The target was probable non-specific lipid-transfer protein 2 from maize (Zea mays), with the sequence: ANPCNPAQLTPCAGPALFGGAVPPACCAQLRAQQGCLCGYARSPNYGSYIRSPNAARLFAICNLPMPRCR

The site combined helical residues (Pro6, Ala7, Thr10, Ala13, Gly14, Pro15, Leu17, Phe18 and Tyr49) with loop residues (Asn5, Gly19, Gly20, Asn45 and Tyr46).

The binder was a nanobody, numbered sequentially rather than by an antibody scheme, and it began as: QVQLQESGGGLVQAGGSLRLSCTTSGRTEGARFVSWFRQAPGEEREFVGAIDLVDGTLYYADSVKGRFTISRDNAKNTFYLQMNSLKTEDTAVYYCAAIELELRGPRTLYFYWGQGTQVTVSS

Folding the sequences together gives this model.
């Protein structure tokens, strides 16, 4: 099975857009999908969200490194 | 396509309260959030608050936290922004927006905006 499933990251959508509290499900999925994030960053659908300042806040709150892609 | 109409704006003295309404019609089952934004003259549109339609989570900008409250009335397809302790810096055109997450298209987000309602807070 493919462990990369961007639909499972939808708990992060609100915090990514609006700030505020980050649900545990968001952090769990970012952690579980760390190897997928650079693929998402290259996607026209997701790339700008991964590289945005709001994304940096999410990774910081979840105690995860920002993905380093290239 | 979803349509949104704001109402309830007006002139109010500093320290006062207003409740804005946002009535939605049309295709609403695809929306993930309903959000409030505001724009003062000469400034960029600023986030005010949002409600997640899936789990009810509420979001507020730091500038309004503790003073503004978002609620919904599912029976009327209406969302409210209760604004208390208003300040002159709250003067703006307030917009509600429906936000759709689309994971299968060329974009992940689609915004549908109302026409806006003016709120003026006098000193």
């Amino acid at each position: 099975a493919n462990p990369c499933n961007p639909a499972q990251l939808t708990p992060c959508a609100g915090p990514a857009l609006f700030g505020g509290a980050v649900p545990p499900a968001c952090c769990a999925q970012l952690r579980a999908q760390q190897g997928c994030l650079c693929g998402y960053a290259r996607s026209p659908n997701y790339g700008s969200y991964i590289r945005s300042p709001n994304a940096a806040r999410l990774f910081a709150i979840c105690n995860l490194p920002m993905p380093r892609c290239r | 396509q979803v349509q949104l109409q704001e109402s309830g704006g007006g002139l109010v003295q500093a320290g006062g309260s207003l409740r804005l309404s946002c009535t939605t019609s049309g295709r609403t089952e695809g929306a993930r959030f309903v959000s409030w934004f505001r724009q003062a003259p000469g400034e960029e549109r600023e986030f005010v608050g949002a409600i997640d339609l899936v789990d009810g989570t509420l979001y507020y900008a730091d500038s309004v936290k503790g003073r503004f409250t978002i609620s919904r009335d599912n029976a009327k397809n209406t969302f409210y922004l209760q604004m208390n302790s208003l300040k002159t810096e709250d003067t703006a055109v307030y917009y509600c927006a429906a936000i759709e997450l689309e994971l299968r298209g060329p974009r992940t987000l689609y915004f549908y905006w109302g026409q806006g309602t003016q709120v003026t807070v006098s000193s």

At the outset, binder Phe33 in CDR1 lay against target Ala13, Gly14, Leu17 and Phe18, and binder Phe47, Ala50, Tyr59 and Ile99 also gathered around Phe18. CDR3 stretched from target Ala7 to Asn45, Tyr46 and Tyr49. All structures and outcomes here came from computational prediction, and real binding may differ. Each trial was built on and compared with the best design at that point, called the parent.

## Trial 1: A31V, P106D, R107L

For A31V, P106D and R107L, the predicted affinity flag was flat. Binder Ala31 had made no consistent contact, while in CDR3 Pro106 had grazed target Pro44 and Asn45, and Arg107 only Asn45. The variant could not be placed reliably on the target, so its contacts offered no explanation. The starting design remained the parent.

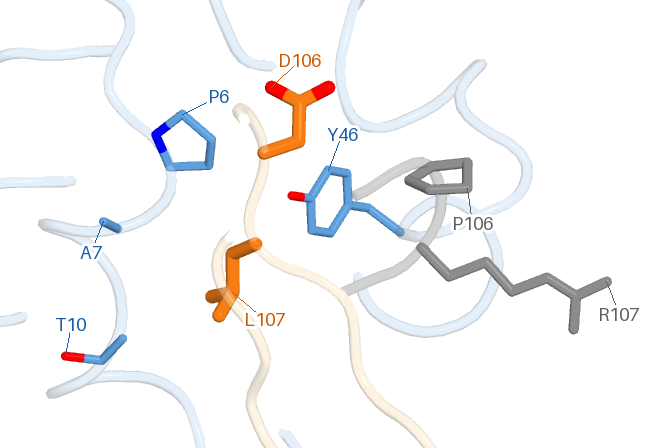
R107L and P106D near target Pro6, Ala7, Thr10 and Tyr46, with the parent overlaid on the new pose, old side chains in gray, new ones in orange and target residues in blue. Only one of the repeated predictions is pictured each time, with dashes for its possible hydrogen bonds; the text counts only contacts that most of the models share.

## Trial 2: L103A, R107L, T108N, F111W

The flag on L103A, R107L, T108N and F111W was a gain in predicted affinity. The pose shifted, and binder Leu107 settled against target Pro6, Tyr40, Tyr46 and Tyr49, whose rings plausibly suited leucine better than a charged arginine. Binder Asn108 made a backbone-to-backbone hydrogen bond with target Asn45 but gave up threonine's bond to Tyr49. Shortening residue 103 removed its contact with target Ala7, and the new Trp111 brushed target Leu17.

Elsewhere, binder Pro106 picked up target Ala7 and Thr10, while binder Arg32 lost its hydrogen bond to the Thr10 backbone. No substitution could be credited alone, and all four were carried forward.

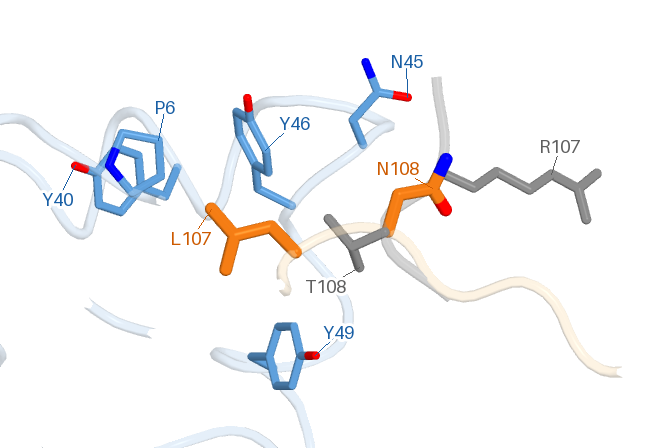
R107L and T108N with target Pro6, Tyr40, Asn45, Tyr46 and Tyr49, the parent overlaid on the new pose.

## Trial 3: F33Y, N108I, L109I

The F33Y, N108I and L109I variant looked, as modelled, like a worse binder than the parent. Binder Tyr33 gained a hydrogen bond to the backbone of target Gly14 but left Ala13. Binder Ile108 rested on target Asn45 and Tyr46 without the earlier backbone bond, and Ile109 added contact with target Tyr49. Binder Pro106 moved from target Ala7 and Thr10 to Tyr46, and Leu107 came off target Pro6. The new contacts may not have repaid this loosening of CDR3 from the helix, and the parent was kept.

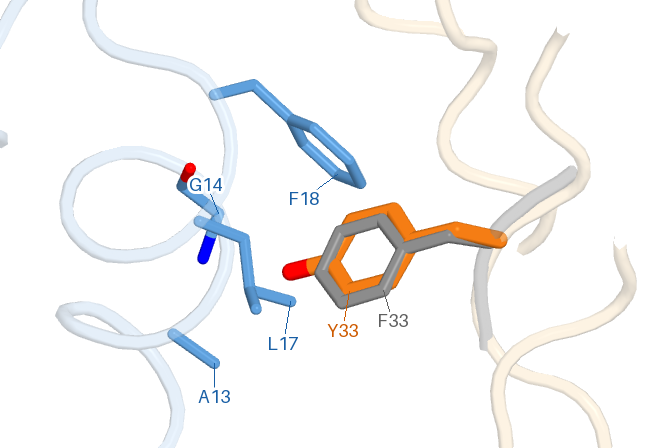
F33Y with target Ala13, Gly14, Leu17 and Phe18.

## Trial 4: P106V, L107W

With P106V and L107W, predicted affinity came out about level. Binder Val106 met target Pro6, Leu9, Tyr40 and Tyr46, taking over much of the surface that Leu107 had covered. The bulkier Trp107 kept target Tyr46 and reached Cys12, Ala13, Ala16 and Leu58, while binder Leu109 lost target Leu17. One hydrophobic arrangement seemed to have been exchanged for a comparable one, and neither substitution was retained.

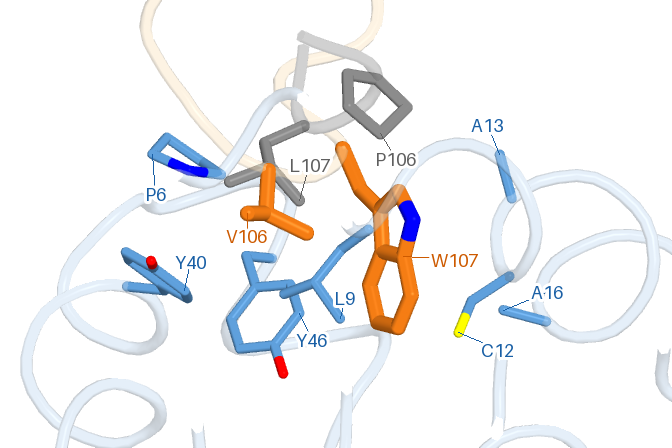
L107W and P106V with target Pro6, Leu9, Cys12, Ala13, Ala16, Tyr40 and Tyr46.

## Trial 5: A31V, V54I, I99V, L109I

The flag on A31V, V54I, I99V and L109I was little change in expected affinity. Binder positions 31 and 54 had no lasting contact before or after. The shorter Val99 only skimmed target Leu17 and Phe18, where isoleucine had pressed against Phe18, and Ile109 had a lighter hold on target Leu17 than leucine. Binder Trp111 moved onto target Phe18, perhaps offsetting those losses. The parent stood.

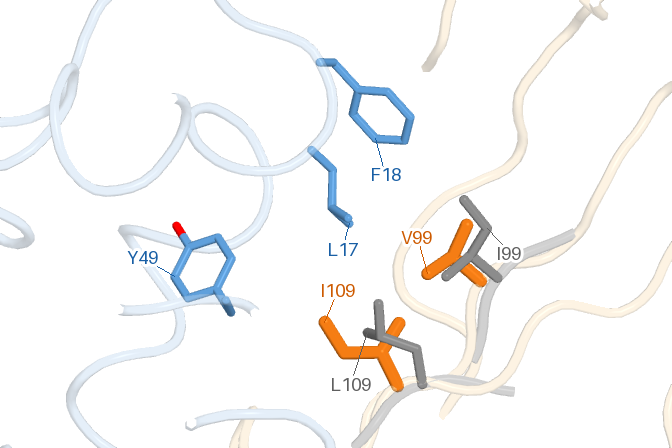
L109I and I99V with target Leu17, Phe18 and Tyr49.

## Trial 6: P106D, L109I, Y110R

The P106D, L109I and Y110R variant was predicted to be a better binder than the parent. Binder Pro106 had lain against target Ala7, Leu9 and Thr10, with a backbone hydrogen bond to Tyr49. Asp106 instead hydrogen-bonded to target Tyr46, a natural pairing for a carboxylate and a phenol. Binder Ile109 left target Leu17 to rest on Tyr49 and bond through its backbone to Asn45. Position 110 remained without a stable contact.

Binder Trp111 also gained a hydrogen bond to target Tyr49, although Leu107 lost target Tyr40 and Tyr49. The new polar network may explain the gain, but P106D and L109I had each appeared in sets that brought none, so context or Y110R may have mattered too. All three were adopted.

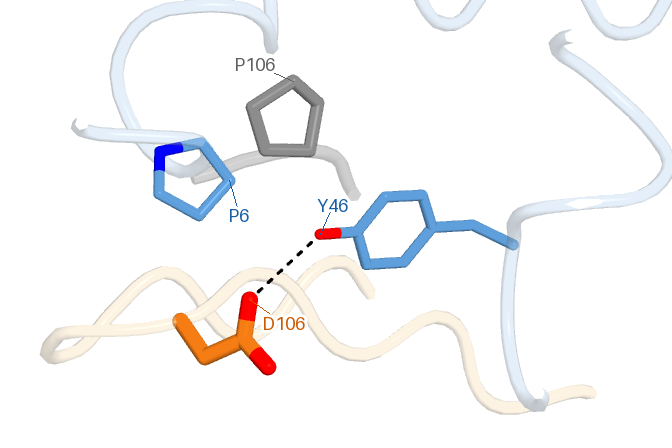
P106D with target Pro6 and Tyr46, the parent overlaid on the new pose.

## Trial 7: V34I, R104T, N108I

For V34I, R104T and N108I, the computed affinity flag stayed flat. Binder positions 34 and 104 did not engage the target in either form. Binder Asn108 had hydrogen-bonded to target Asn45, which the nonpolar Ile108 merely grazed, suggesting that this bond was dispensable here. The parent was unchanged.

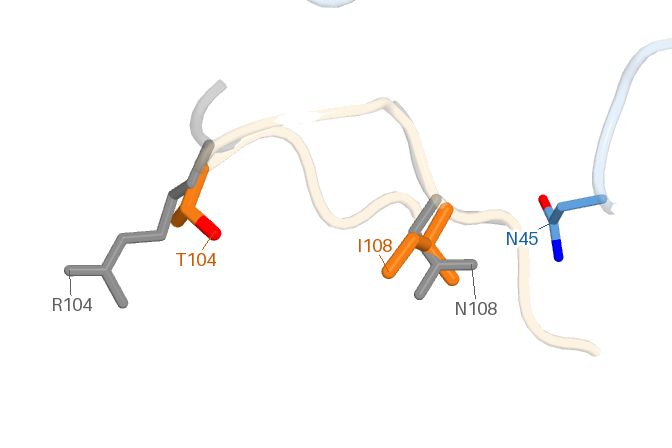
N108I and R104T with target Asn45.

## Trial 8: G30Y, E100D

G30Y and E100D were flagged as roughly neutral for predicted affinity. Neither position held the target before or after. Binder Asp106 and Ile109 lost their hydrogen bonds to target Tyr46 and Asn45 respectively, while Trp111 gained packing against target Leu17, possibly in compensation. The pair was not kept.

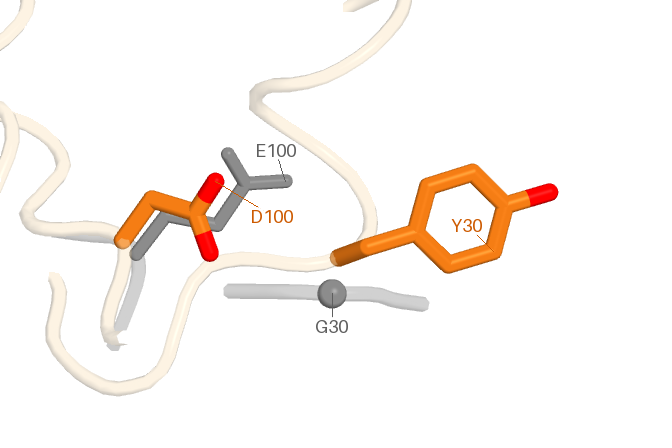
G30Y and E100D, with no target residue near enough to draw.

## Trial 9: E29D, V54T, D106E

The E29D, V54T and D106E variant looked like a weaker binder than the parent in the prediction. Of the three positions, only 106 touched the target consistently. Glutamate kept the charge but added a methylene, and its hydrogen bond went to target Asn45 instead of Tyr46. Binder Leu107 lost target Pro6, and binder Tyr59 lost target Gly19 and Gly20, although binder Arg32 regained target Thr10. The longer acid may have fitted the loop less well, but it was not tested alone. The parent was retained.

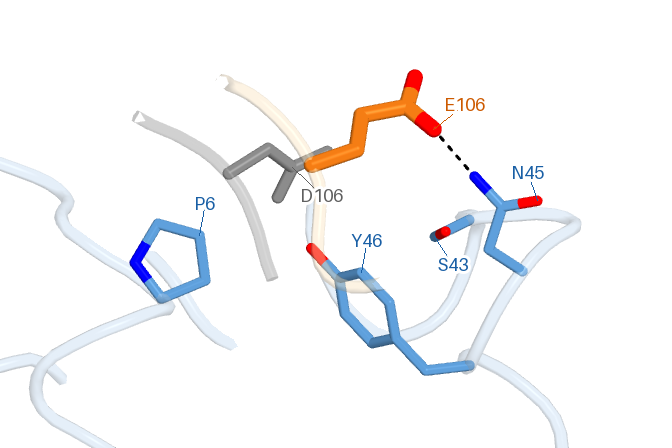
D106E with target Pro6, Ser43, Asn45 and Tyr46.

## Trial 10: G30Y, L101I

With G30Y and L101I, predicted affinity was slightly up. Binder Tyr30, like the glycine before it, found no regular partner on the target. Binder Leu101 had packed against target Thr10 and Ala13, which the β-branched isoleucine only brushed, and binder Tyr59 lost target Gly20. These contacts did not explain the small gain. Both substitutions entered the parent.

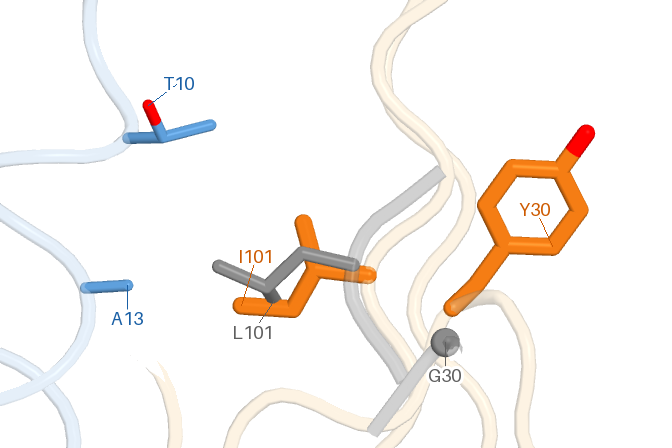
L101I and G30Y with target Thr10 and Ala13.

## Trial 11: I99V, R104N, N108I

The flag on I99V, R104N and N108I was no clear change in modelled affinity. Binder residue 99 stayed at the edge of target Leu17 and Phe18, residue 104 stayed uninvolved, and Ile108 again forfeited the hydrogen bond to target Asn45. Binder Trp111 gained packing against target Phe18 and Tyr49, which may have balanced the loss of the bond from Asp106 to target Tyr46. Nothing was carried forward.

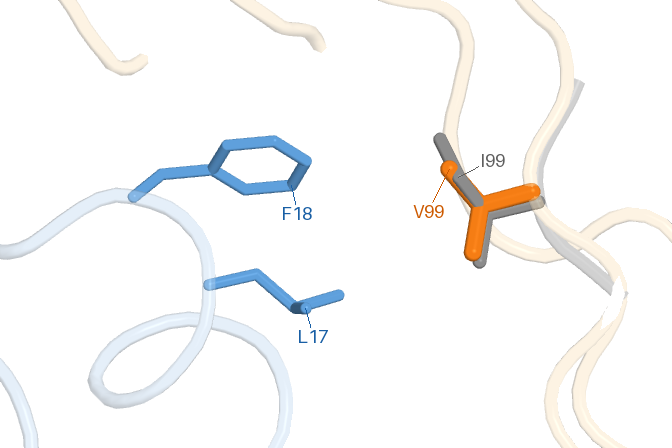
I99V with target Leu17 and Phe18.

## Trial 12: E29S, I99V, E102R

The E29S, I99V and E102R variant looked, by computation, like a better binder than the parent. Binder positions 29 and 102 made no persistent contact, and Val99 touched target Leu17 and Phe18 only lightly, as isoleucine had. Binder Trp111 gained target Phe18, while Asn108 lost its hydrogen bond to target Asn45.

I99V and the same Trp111 contact had already appeared in neutral trials. Removing two negative charges and adding a positive one may therefore have contributed, though no direct contact showed how. All three were kept.

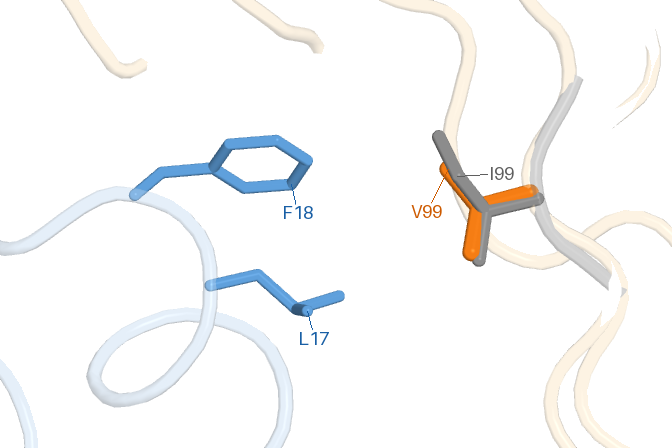
I99V beside target Leu17 and Phe18.

## Trial 13: F33Y, V34M, A103P, D106E

For F33Y, V34M, A103P and D106E, predicted affinity was sharply down. Binder Tyr33 preserved phenylalanine's packing and again bonded to the backbone of target Gly14. Binder Met34 stayed out of the interface, and Pro103 sat on target Ala7 as alanine had. Glu106 leaned on target Tyr46 but switched its hydrogen bond to Asn45, while binder Ile109 lost both its backbone bond to Asn45 and its packing against Tyr46.

Disruption at this target loop was a plausible cause. F33Y and D106E had each featured in an earlier loss, but neither was isolated. The set was dropped.

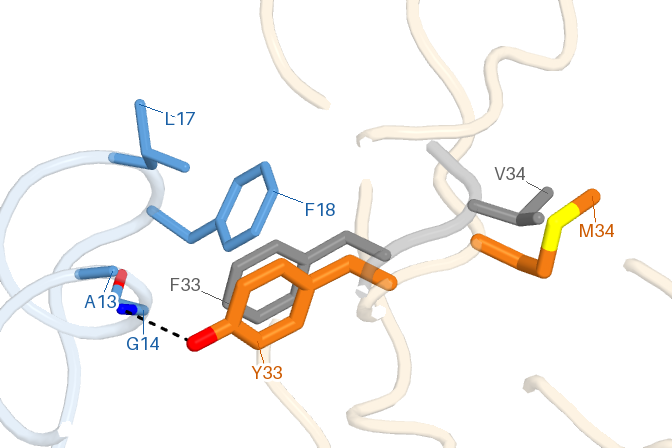
F33Y and V34M with target Ala13, Gly14, Leu17 and Phe18.

## Trial 14: A31V, V34I, R102I, N108I

A31V, V34I, R102I and N108I were flagged as making little difference to expected affinity. Binder positions 31, 34 and 102 still lacked stable contacts, and Ile108 skimmed target Asn45 much as asparagine had. Binder Arg32 recovered its hydrogen bond to the backbone of target Thr10. The result suggested that a positive charge at 102 was not essential, and the parent stayed.

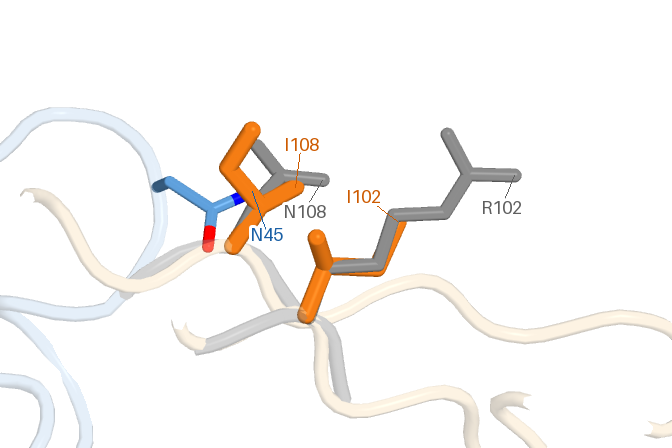
N108I and R102I with target Asn45.

## The best design and the target's preferences

The best design came from trial 12 and was predicted to bind far better than the start, with moderate confidence in its interface. It carried E29S, G30Y, I99V, L101I, E102R, L103A, P106D, R107L, T108N, L109I, Y110R and F111W, giving the sequence: QVQLQESGGGLVQAGGSLRLSCTTSGRTSYARFVSWFRQAPGEEREFVGAIDLVDGTLYYADSVKGRFTISRDNAKNTFYLQMNSLKTEDTAVYYCAAVEIRARGDLNIRWYWGQGTQVTVSS

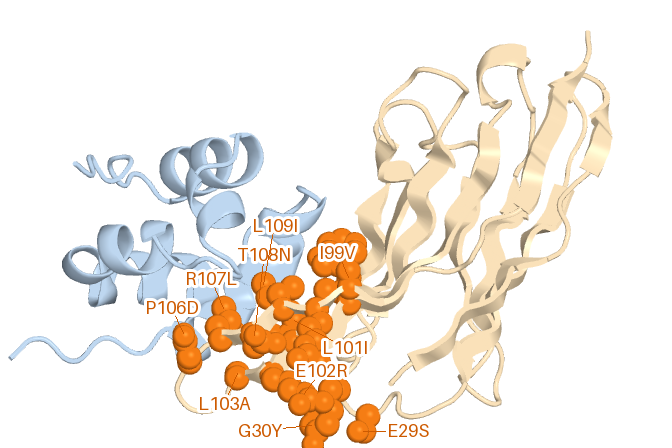
The whole final complex, with the target in pale blue, the binder in pale orange and side chains that differ from the start as orange spheres.

The predictions favored a largely aromatic enclosure for target Phe18, formed by binder Phe33, Phe47, Tyr59 and Trp111 alongside the small Ser35 and Ala50. In CDR3, they favored nonpolar side chains, with Ala103 on target Ala7, Leu107 on target Pro6 and Tyr46, and Ile109 on target Tyr46 and Tyr49. Hydrogen bonds accompanied that packing, from the short acid Asp106 to target Tyr46, from the Ile109 backbone to target Asn45, and from Trp111 to target Tyr49.

Because substitutions always came in groups, preferences at single positions remained inferences. Extra hydrophobic bulk at binder positions 31, 34, 54 and 108, or tryptophan at 107, brought no evident benefit. The predictions favored keeping phenylalanine at binder position 33 and aspartate at 106, and avoiding Tyr33 and Glu106, which appeared only in variants expected to bind worse.